A nanobody against a Rhizobium histidine kinase

An aspartate with hydrophobic neighbours marked the helical site that this nanobody addressed on a histidine kinase from Rhizobium. Its carboxylate offered hydrogen bonds beside a patch of leucine and alanine side chains, on a face otherwise rich in glutamate. All structures and outcomes here were computed rather than measured, and reflect how a structure prediction model judged each variant's interface.

Target sequence: MSEARIMSEENNSAHLSALAILEVRFPDEVMRVQQLIKIDETFRSMCEDLAAAVETLTHVDRLPESVRETRRQEYADLVDALVNEIHDAIRRSNVVVLRRPADRPKS

Starting nanobody: QLQLVESGGGLVQAGGSLRLSCTASGSAYLGGWFRQGPGKEREFVAYISWRRGTTYYADSVKGRFTISRDNAKNTLYLQMNSLKSEDTAVYYCAAIELSRGFILDVWGKGTRVTVSS

Folding the sequences together gives this model.
């Protein structure tokens, strides 16, 4: 059995999770995010990091009550930093329009 | 068991530089730096991802601090340049595994940085 299929399916789930988060934060950039995930390996990795950080944040409730809110804020700050870096990457990509010539059927 | 030990803190003049280190016993991990200043809550400073080495910084330190990792030494670094009095804090490293939603939330005991005028 090929590990490549298993890894590809896990990466797709992380990419979908990141897209959902970024759609809320930057709704006008959804198409560019989808394009960048397909063609830019560094951007894919940033989206995977974001998905993992958000998932990690959902587990903060397992911590002792005395530190739970402090840890929640620390992880939320990390998520915000990741979102900001992804947004910067999206803005930098606007200088390089990544669009293939259209040969789409018009019917 | 994974343990993290910070070092490199000390007294430094404003405008100066300091390099913090965090050494892991056991396996190498993704790492982050956090800090807690006098009378303040702990705040995020910097993070470097394991897979690609992508770096992330708090706005207050962006352009002045550089996080890096030496995998051969199981060591995480924070190069701090152009230090300000506001950077005075206890600095903590953390090993944070972001994959699959599991947290390996291991923290060091911290190293103190004091920036004097």
């Amino acid at each position: 059995m090929s590990e490549a299929r298993i890894m590809s399916e896990e990466n797709n789930s992380a990419h979908l999770s990141a897209l959902a988060i970024l759609e809320v934060r930057f709704p006008d950039e959804v198409m560019r995010v989808q394009q960048l995930i397909k063609i830019d390996e560094t951007f894919r990795s940033m989206c995977e990091d974001l998905a993992a950080a958000v998932e990690t944040l959902t587990h903060v409730d397992r911590l002792p009550e005395s530190v739970r809110e402090t840890r929640r804020q620390e992880y939320a700050d990390l998520v915000d930093a990741l979102v900001n870096e992804i947004h910067d990457a999206i803005r930098r990509s606007n200088v390089v329009v990544l669009r293939r010539p259209a040969d789409r059927p018009k019917s | 068991q994974l343990q993290l030990v910070e070092s490199g803190g000390g007294l430094v003049q404003a405008g100066g530089s300091l390099r913090l280190s965090c050494t892991a016993s056991g396996s190498a991990y993704l790492g982050g730096w956090f800090r807690q200043g006098p009378g303040k809550e702990r705040e995020f400073v910097a993070y470097i991802s394991w897979r690609r080495g992508t770096t992330y910084y708090a706005d207050s330190v962006k352009g002045r601090f550089t996080i890096s990792r030496d995998n051969a030494k199981n060591t995480l670094y924070l190069q701090m340049n152009s230090l300000k009095s506001e950077d005075t804090a206890v600095y903590y490293c953390a090993a944070i595994e972001l994959s699959r939603g599991f947290i390996l939330d291991v923290w060091g005991k911290g190293t103190r940085v004091t920036v004097s005028s």

Numbering is sequential along each chain and follows no antibody scheme. In the starting model, that aspartate, the target's Asp49, accepted hydrogen bonds from binder Ser49 and Tyr56. Binder Phe44 and Tyr47 covered target Leu78, while binder Arg42, Arg51, Arg52 and Lys62 paired with target glutamates. Each design was made from the best so far, the incumbent, and compared with it.

The first design combined R51T with D105I and underperformed in silico. Binder Arg51 had formed a salt bridge with target Glu48, and binder Asp105 another with target Arg71. Neither neutral replacement could keep such a pairing, and no reliable pose emerged. Either loss may have been responsible.

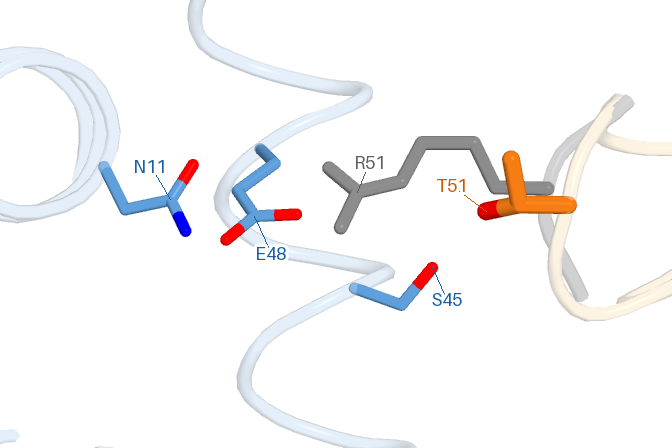
R51T laid onto the earlier pose, with the old side chain gray, the new one orange, and target Ser45 and Glu48 blue. In every panel, a dashed line is a polar contact in that particular model; some don't hold up in repeat predictions, and the text doesn't count them.

R52G with F102Q came out behind in the prediction. Binder Arg52 had rested against target Glu41 and Ser45, pairing its charge with the glutamate, whereas binder Phe102 only grazed target Thr56. The variant could not be placed with confidence. Glycine removed the more involved side chain, although the effects of the swaps were not separated.

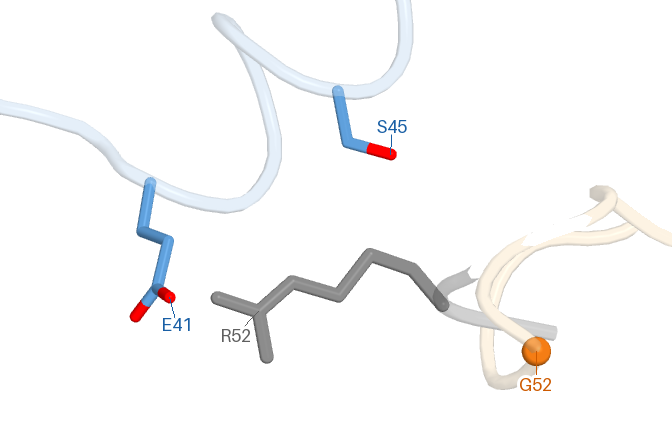
R52G laid onto the earlier pose, beside target Glu41 and Ser45.

R52L outperformed the start in silico and became the incumbent. Leucine gave up the salt bridge but still lay against target Glu41 and Ser45, suggesting that an aliphatic side chain could serve here. Elsewhere, binder Tyr56, Leu98 and Phe102 gained packing on target Met46, Asp49 and Tyr75, respectively, while Leu98 left target Ala52 and binder Trp107 left target Arg71. The advantage may have come from this wider adjustment.

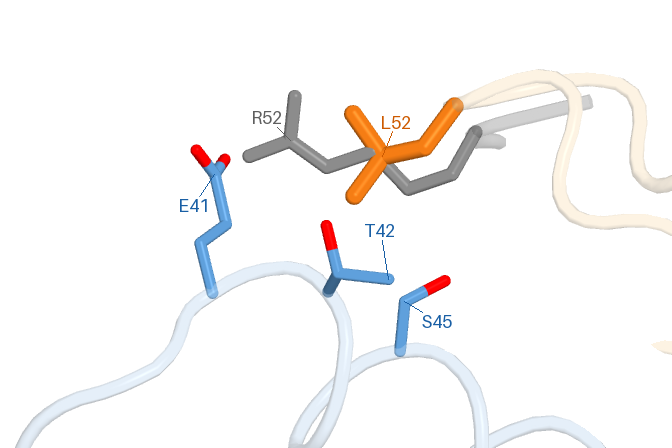
R52L with target Glu41, Thr42 and Ser45.

S99G was expected to hurt greatly. Binder Ser99 had only brushed target Ala52, yet the glycine variant had no dependable pose. So small a contact did not explain the result, though added loop flexibility may have contributed.

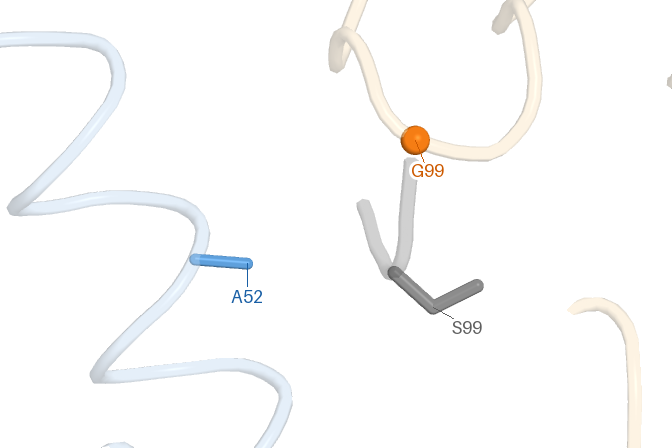
S99G laid onto the earlier pose, near target Ala52.

The design carrying Y56K and L98H was expected to be a much weaker binder. Binder Tyr56 had hydrogen-bonded to target Asp49 while lying against Met46, Leu82 and Glu85, and binder Leu98 had met target Asp49 and Ala53. The model settled on no convincing complex. Both swaps put more polar groups into partly nonpolar surroundings, which may have outweighed any attraction between lysine and the nearby acids.

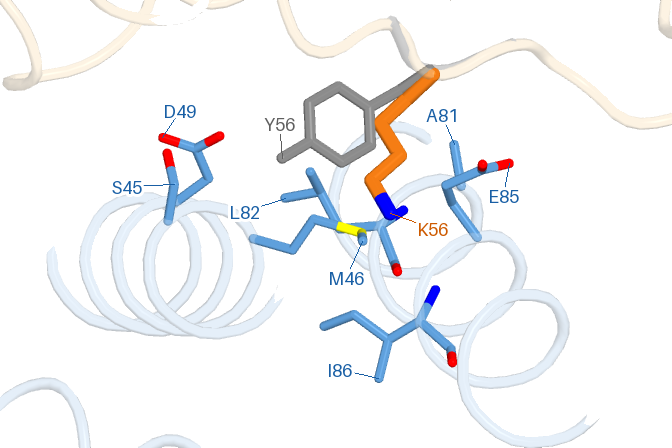
Y56K laid onto the earlier pose, among target Met46, Asp49, Leu82 and Glu85.

L98V together with F102S came out far behind in the prediction. In the incumbent, binder Leu98 reached target Asp49 and Ala53, and binder Phe102 lay against target Thr56 and Tyr75, with a backbone hydrogen bond to the latter. Shrinking both side chains plausibly left this surface poorly covered, but the new pose was too uncertain to confirm it.

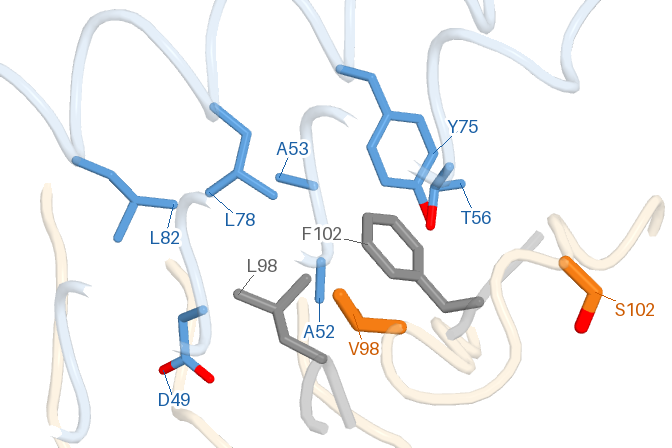
L98V and F102S with target Asp49, Ala53, Thr56 and Tyr75.

With L104Y, the nanobody underperformed in silico. Binder Leu104 had fitted against target Arg71, Glu74 and Tyr75. Tyrosine preserved the backbone hydrogen bond to Arg71 but packed only against Tyr75, and binder Leu98 lost touch with target Ala53. The long, flat side chain apparently suited this spot less than a compact aliphatic one.

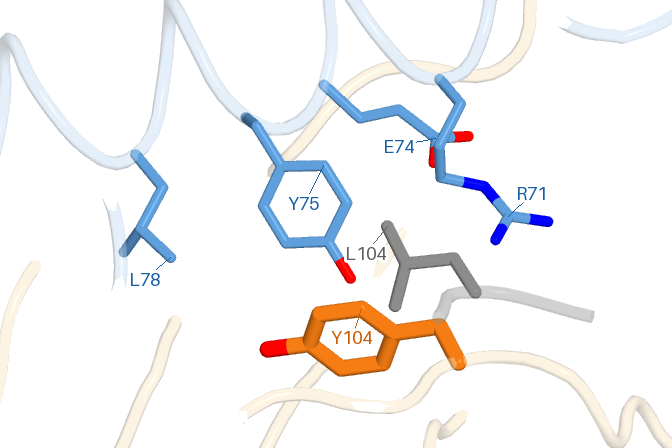
L104Y with target Arg71, Glu74, Tyr75 and Leu78.

L52G was expected to weaken binding considerably. Glycine had no side chain to replace the leucine's contact with target Glu41 and Ser45, and no trustworthy pose was found. This single swap suggested that the position needed some bulk, or a backbone less mobile than glycine's.

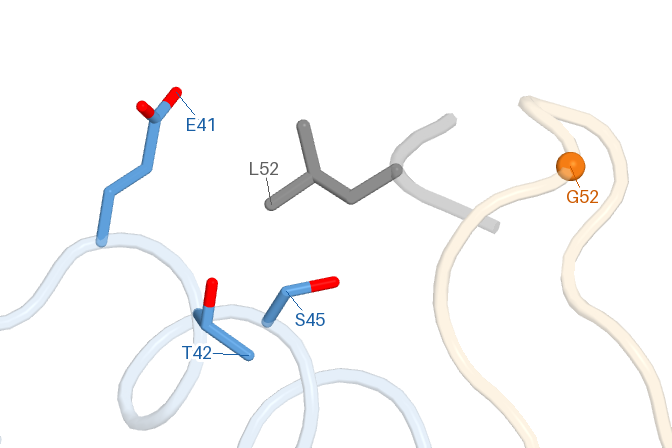
L52G laid onto the earlier pose, beside target Glu41, Thr42 and Ser45.

Pairing S49L with G101D put the design far behind in the prediction. In the incumbent, binder Ser49 made only glancing contact with target Asp49, as did binder Gly101 with target Thr56. Larger side chains may have crowded the interface, and the added carboxylate may have been unwelcome on an acidic target. Without a reliable pose, both ideas remained conjecture.

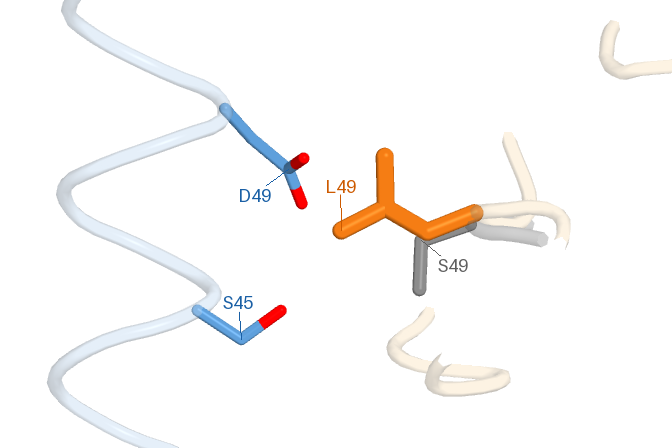
S49L laid onto the earlier pose, near target Ser45 and Asp49.

S99G combined with L104I came out ahead in the prediction, and both swaps joined Leu52 in the incumbent. Gly99 made no persistent target contact. Ile104 kept the backbone hydrogen bond to target Arg71 and the packing on Tyr75, but exchanged packing on Arg71 and Glu74 for His59, Val60 and Leu63, a more hydrophobic setting. Among other adjustments, binder Tyr47 gained a hydrogen bond to target Asp49, while binder Thr54 and Tyr56 withdrew from target Met46. Since S99G alone had fared so poorly, isoleucine appeared to make the difference, although it was never tried without the glycine.

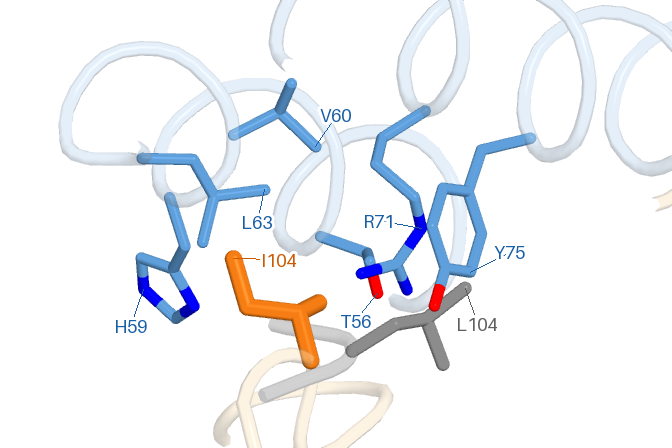
L104I, with the old binder laid onto the new pose, among target His59, Val60, Leu63, Arg71 and Tyr75.

Y47I underperformed severely in silico. Binder Tyr47 had spanned target Asp49, Leu78 and Leu82, offering a hydrogen bond to the acid and a ring to the leucines. Isoleucine gave no credible complex, probably because it kept the nonpolar character without the reach or the hydroxyl.

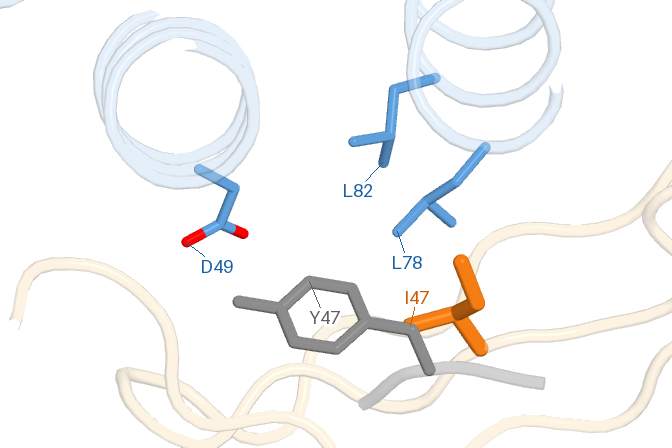
Y47I with target Asp49, Leu78 and Leu82.

L52R was expected to give a stronger binder and was carried forward. The restored arginine kept the packing on target Glu41 and Ser45 and recovered the salt bridge to Glu41. The pose shifted, so that binder Lys62 paired with target Asp88 and binder Leu98 settled on target Ala52 and Ala53, while binder Tyr47 left target Asp49 and binder Phe34 left target Tyr75. Leucine had earlier beaten arginine here, so the preference evidently depended on the residues at binder positions 99 and 104.

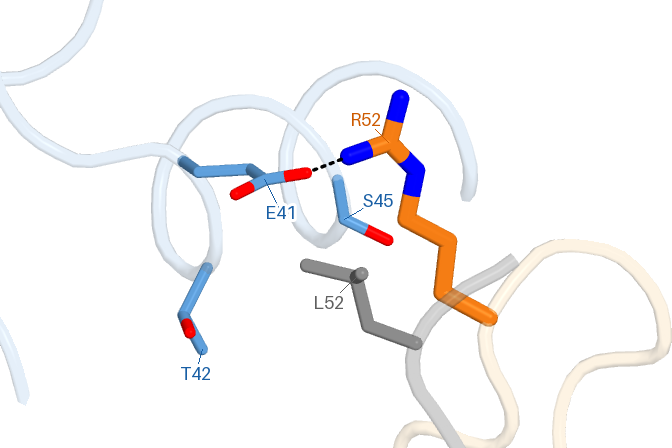
L52R with target Glu41, Thr42 and Ser45.

Y56F came out far behind in the prediction. Binder Tyr56 had lain among target Met46, Asp49, Leu82 and Glu85, hydrogen-bonded to the aspartate. Phenylalanine lacked only the hydroxyl, yet the model could no longer place the nanobody with confidence. That pointed to the hydrogen bond with Asp49 as an anchor of the interface.

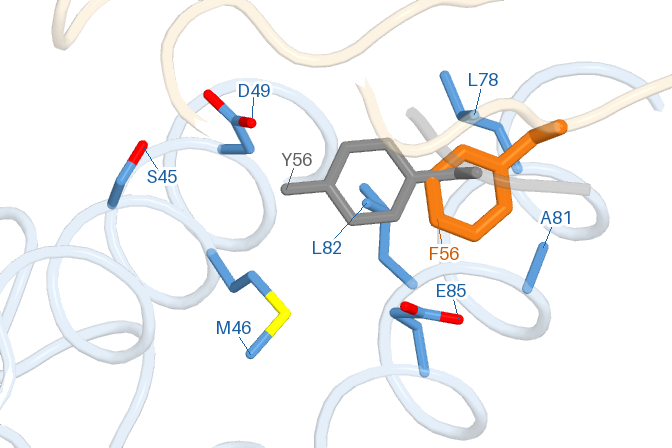
Y56F among target Met46, Asp49, Leu82 and Glu85.

The Y47V swap was expected to hurt badly, and it yielded no dependable pose. In this incumbent, binder Tyr47 rested on target Leu78 with no hydrogen bond to Asp49. Taken with the isoleucine result, this suggested that the ring's size and shape mattered in themselves, and that short, branched side chains could not fill its place.

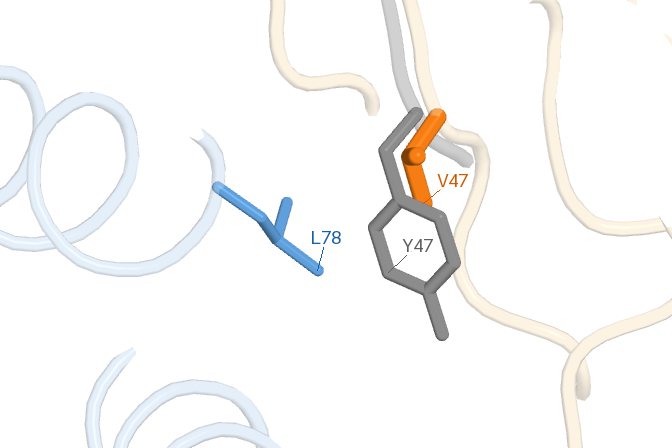
Y47V beside target Leu78.

R52G underperformed by a wide margin in silico. It removed both the salt bridge to target Glu41 and the packing against Glu41 and Ser45, leaving the pose unresolved. Glycine had now lost to both leucine and arginine, consistent with a need for the packing they shared.

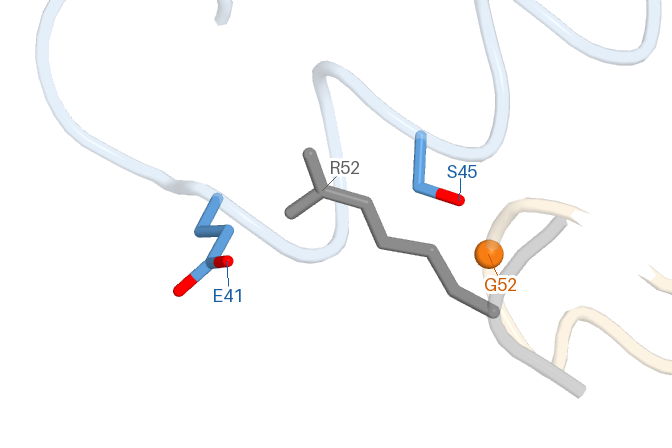
R52G laid onto the earlier pose, near target Glu41 and Ser45.

Y56R with I96R was expected to make a far weaker binder. The first swap removed the ring and hydroxyl that had engaged target Asp49 and its neighbours. The second put a charge where binder Ile96 had just skimmed target Tyr75. No convincing complex formed in the model. The tyrosine's loss could have sufficed, given Y56F, so the effect of I96R remained unknown.

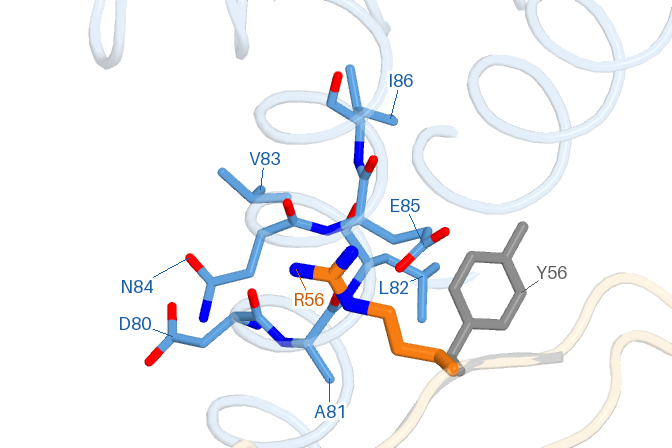
Y56R laid onto the earlier pose, near target Ala81, Leu82 and Glu85.

F102W fell far behind the incumbent in the prediction. Binder Phe102 had only lightly touched target Thr56, His59 and Arg62, whereas tryptophan pressed against Thr56, Tyr75 and Leu78 and made a backbone hydrogen bond to Thr56. The pose shifted, and binder Tyr47 regained target Asp49, but binder Leu98 left target Ala52 and Ala53 and binder Lys62 lost target Asp88. The larger ring seemed to gain its contacts at the expense of the fit elsewhere.

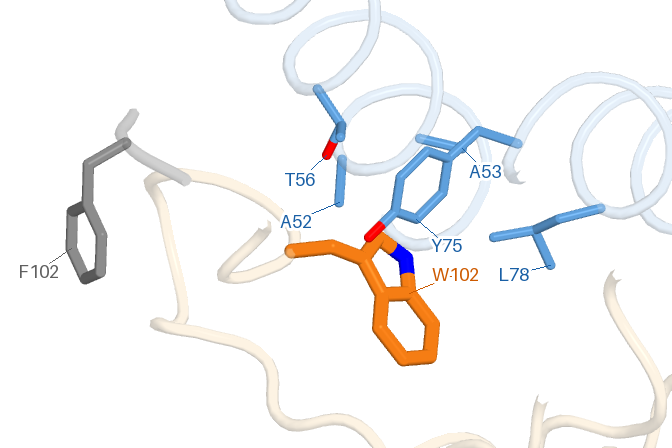
F102W, with the old binder laid onto the new pose, near target Thr56, Tyr75 and Leu78.

R51A with T54F greatly underperformed in silico. Binder Arg51 had been in only marginal contact with target Glu48 and Asp49, and binder Thr54 had rested on target Met46. Phenylalanine may have been too large, or the lost positive charge may have mattered near these acids. No reliable pose was available to distinguish the two.

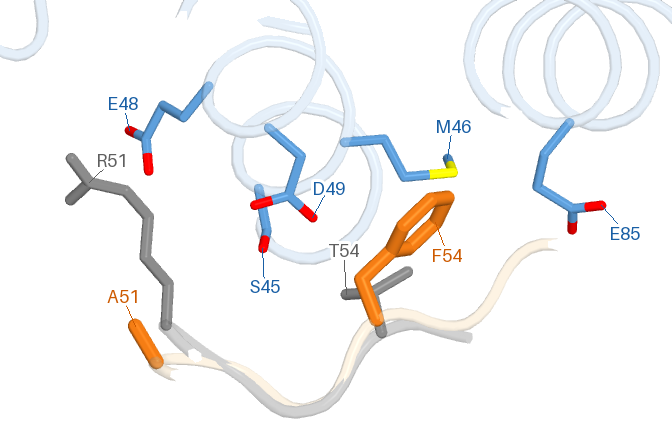
T54F and R51A laid onto the earlier pose, near target Met46, Glu48 and Asp49.

The best design overall was the one produced by L52R. It differed from the start only by S99G and L104I, yet came out far ahead of it in the prediction, with an interface modelled at moderate confidence.

Final nanobody: QLQLVESGGGLVQAGGSLRLSCTASGSAYLGGWFRQGPGKEREFVAYISWRRGTTYYADSVKGRFTISRDNAKNTLYLQMNSLKSEDTAVYYCAAIELGRGFIIDVWGKGTRVTVSS

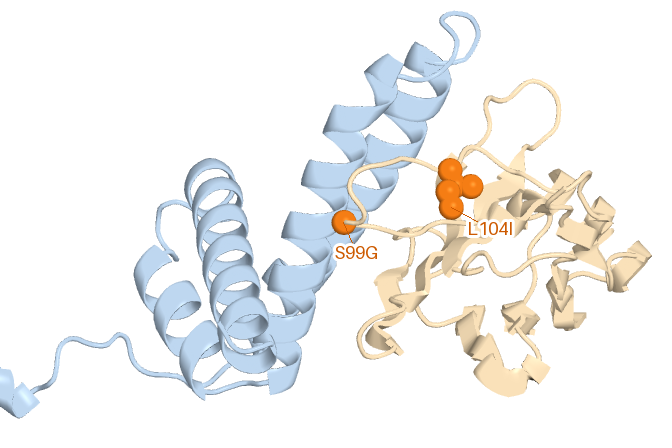
The whole final complex, with the target pale blue, the binder pale orange and the side chains that differ from the start as orange spheres.

The predictions favored a binder that met target Asp49 with hydroxyl groups, from Ser49 and especially Tyr56, and covered the adjoining nonpolar surface. In the final model, the aromatic binder residues Phe44 and Tyr47 lay on target Leu78, and binder Leu98 reached target Ala52, Ala53, Thr56 and Leu78. Further along that binder loop, Gly99 and Gly101 made backbone hydrogen bonds to the target, and Ile103 occupied the target patch around Val60, Leu63 and Tyr75. Gly99 was favored only in the company of Ile104.

Around this core, the predictions favored complementary charges: binder Arg52 with target Glu41, Arg42 with target Glu74, Lys62 with target Glu85 and Asp88, and Asp105 with target Arg71. Binder position 52 called for a substantial side chain, with arginine preferred in the final setting. The swaps to avoid were glycine at 52, short branched residues at 47, tryptophan at 102, tyrosine at 104 and the loss of Tyr56, even to phenylalanine.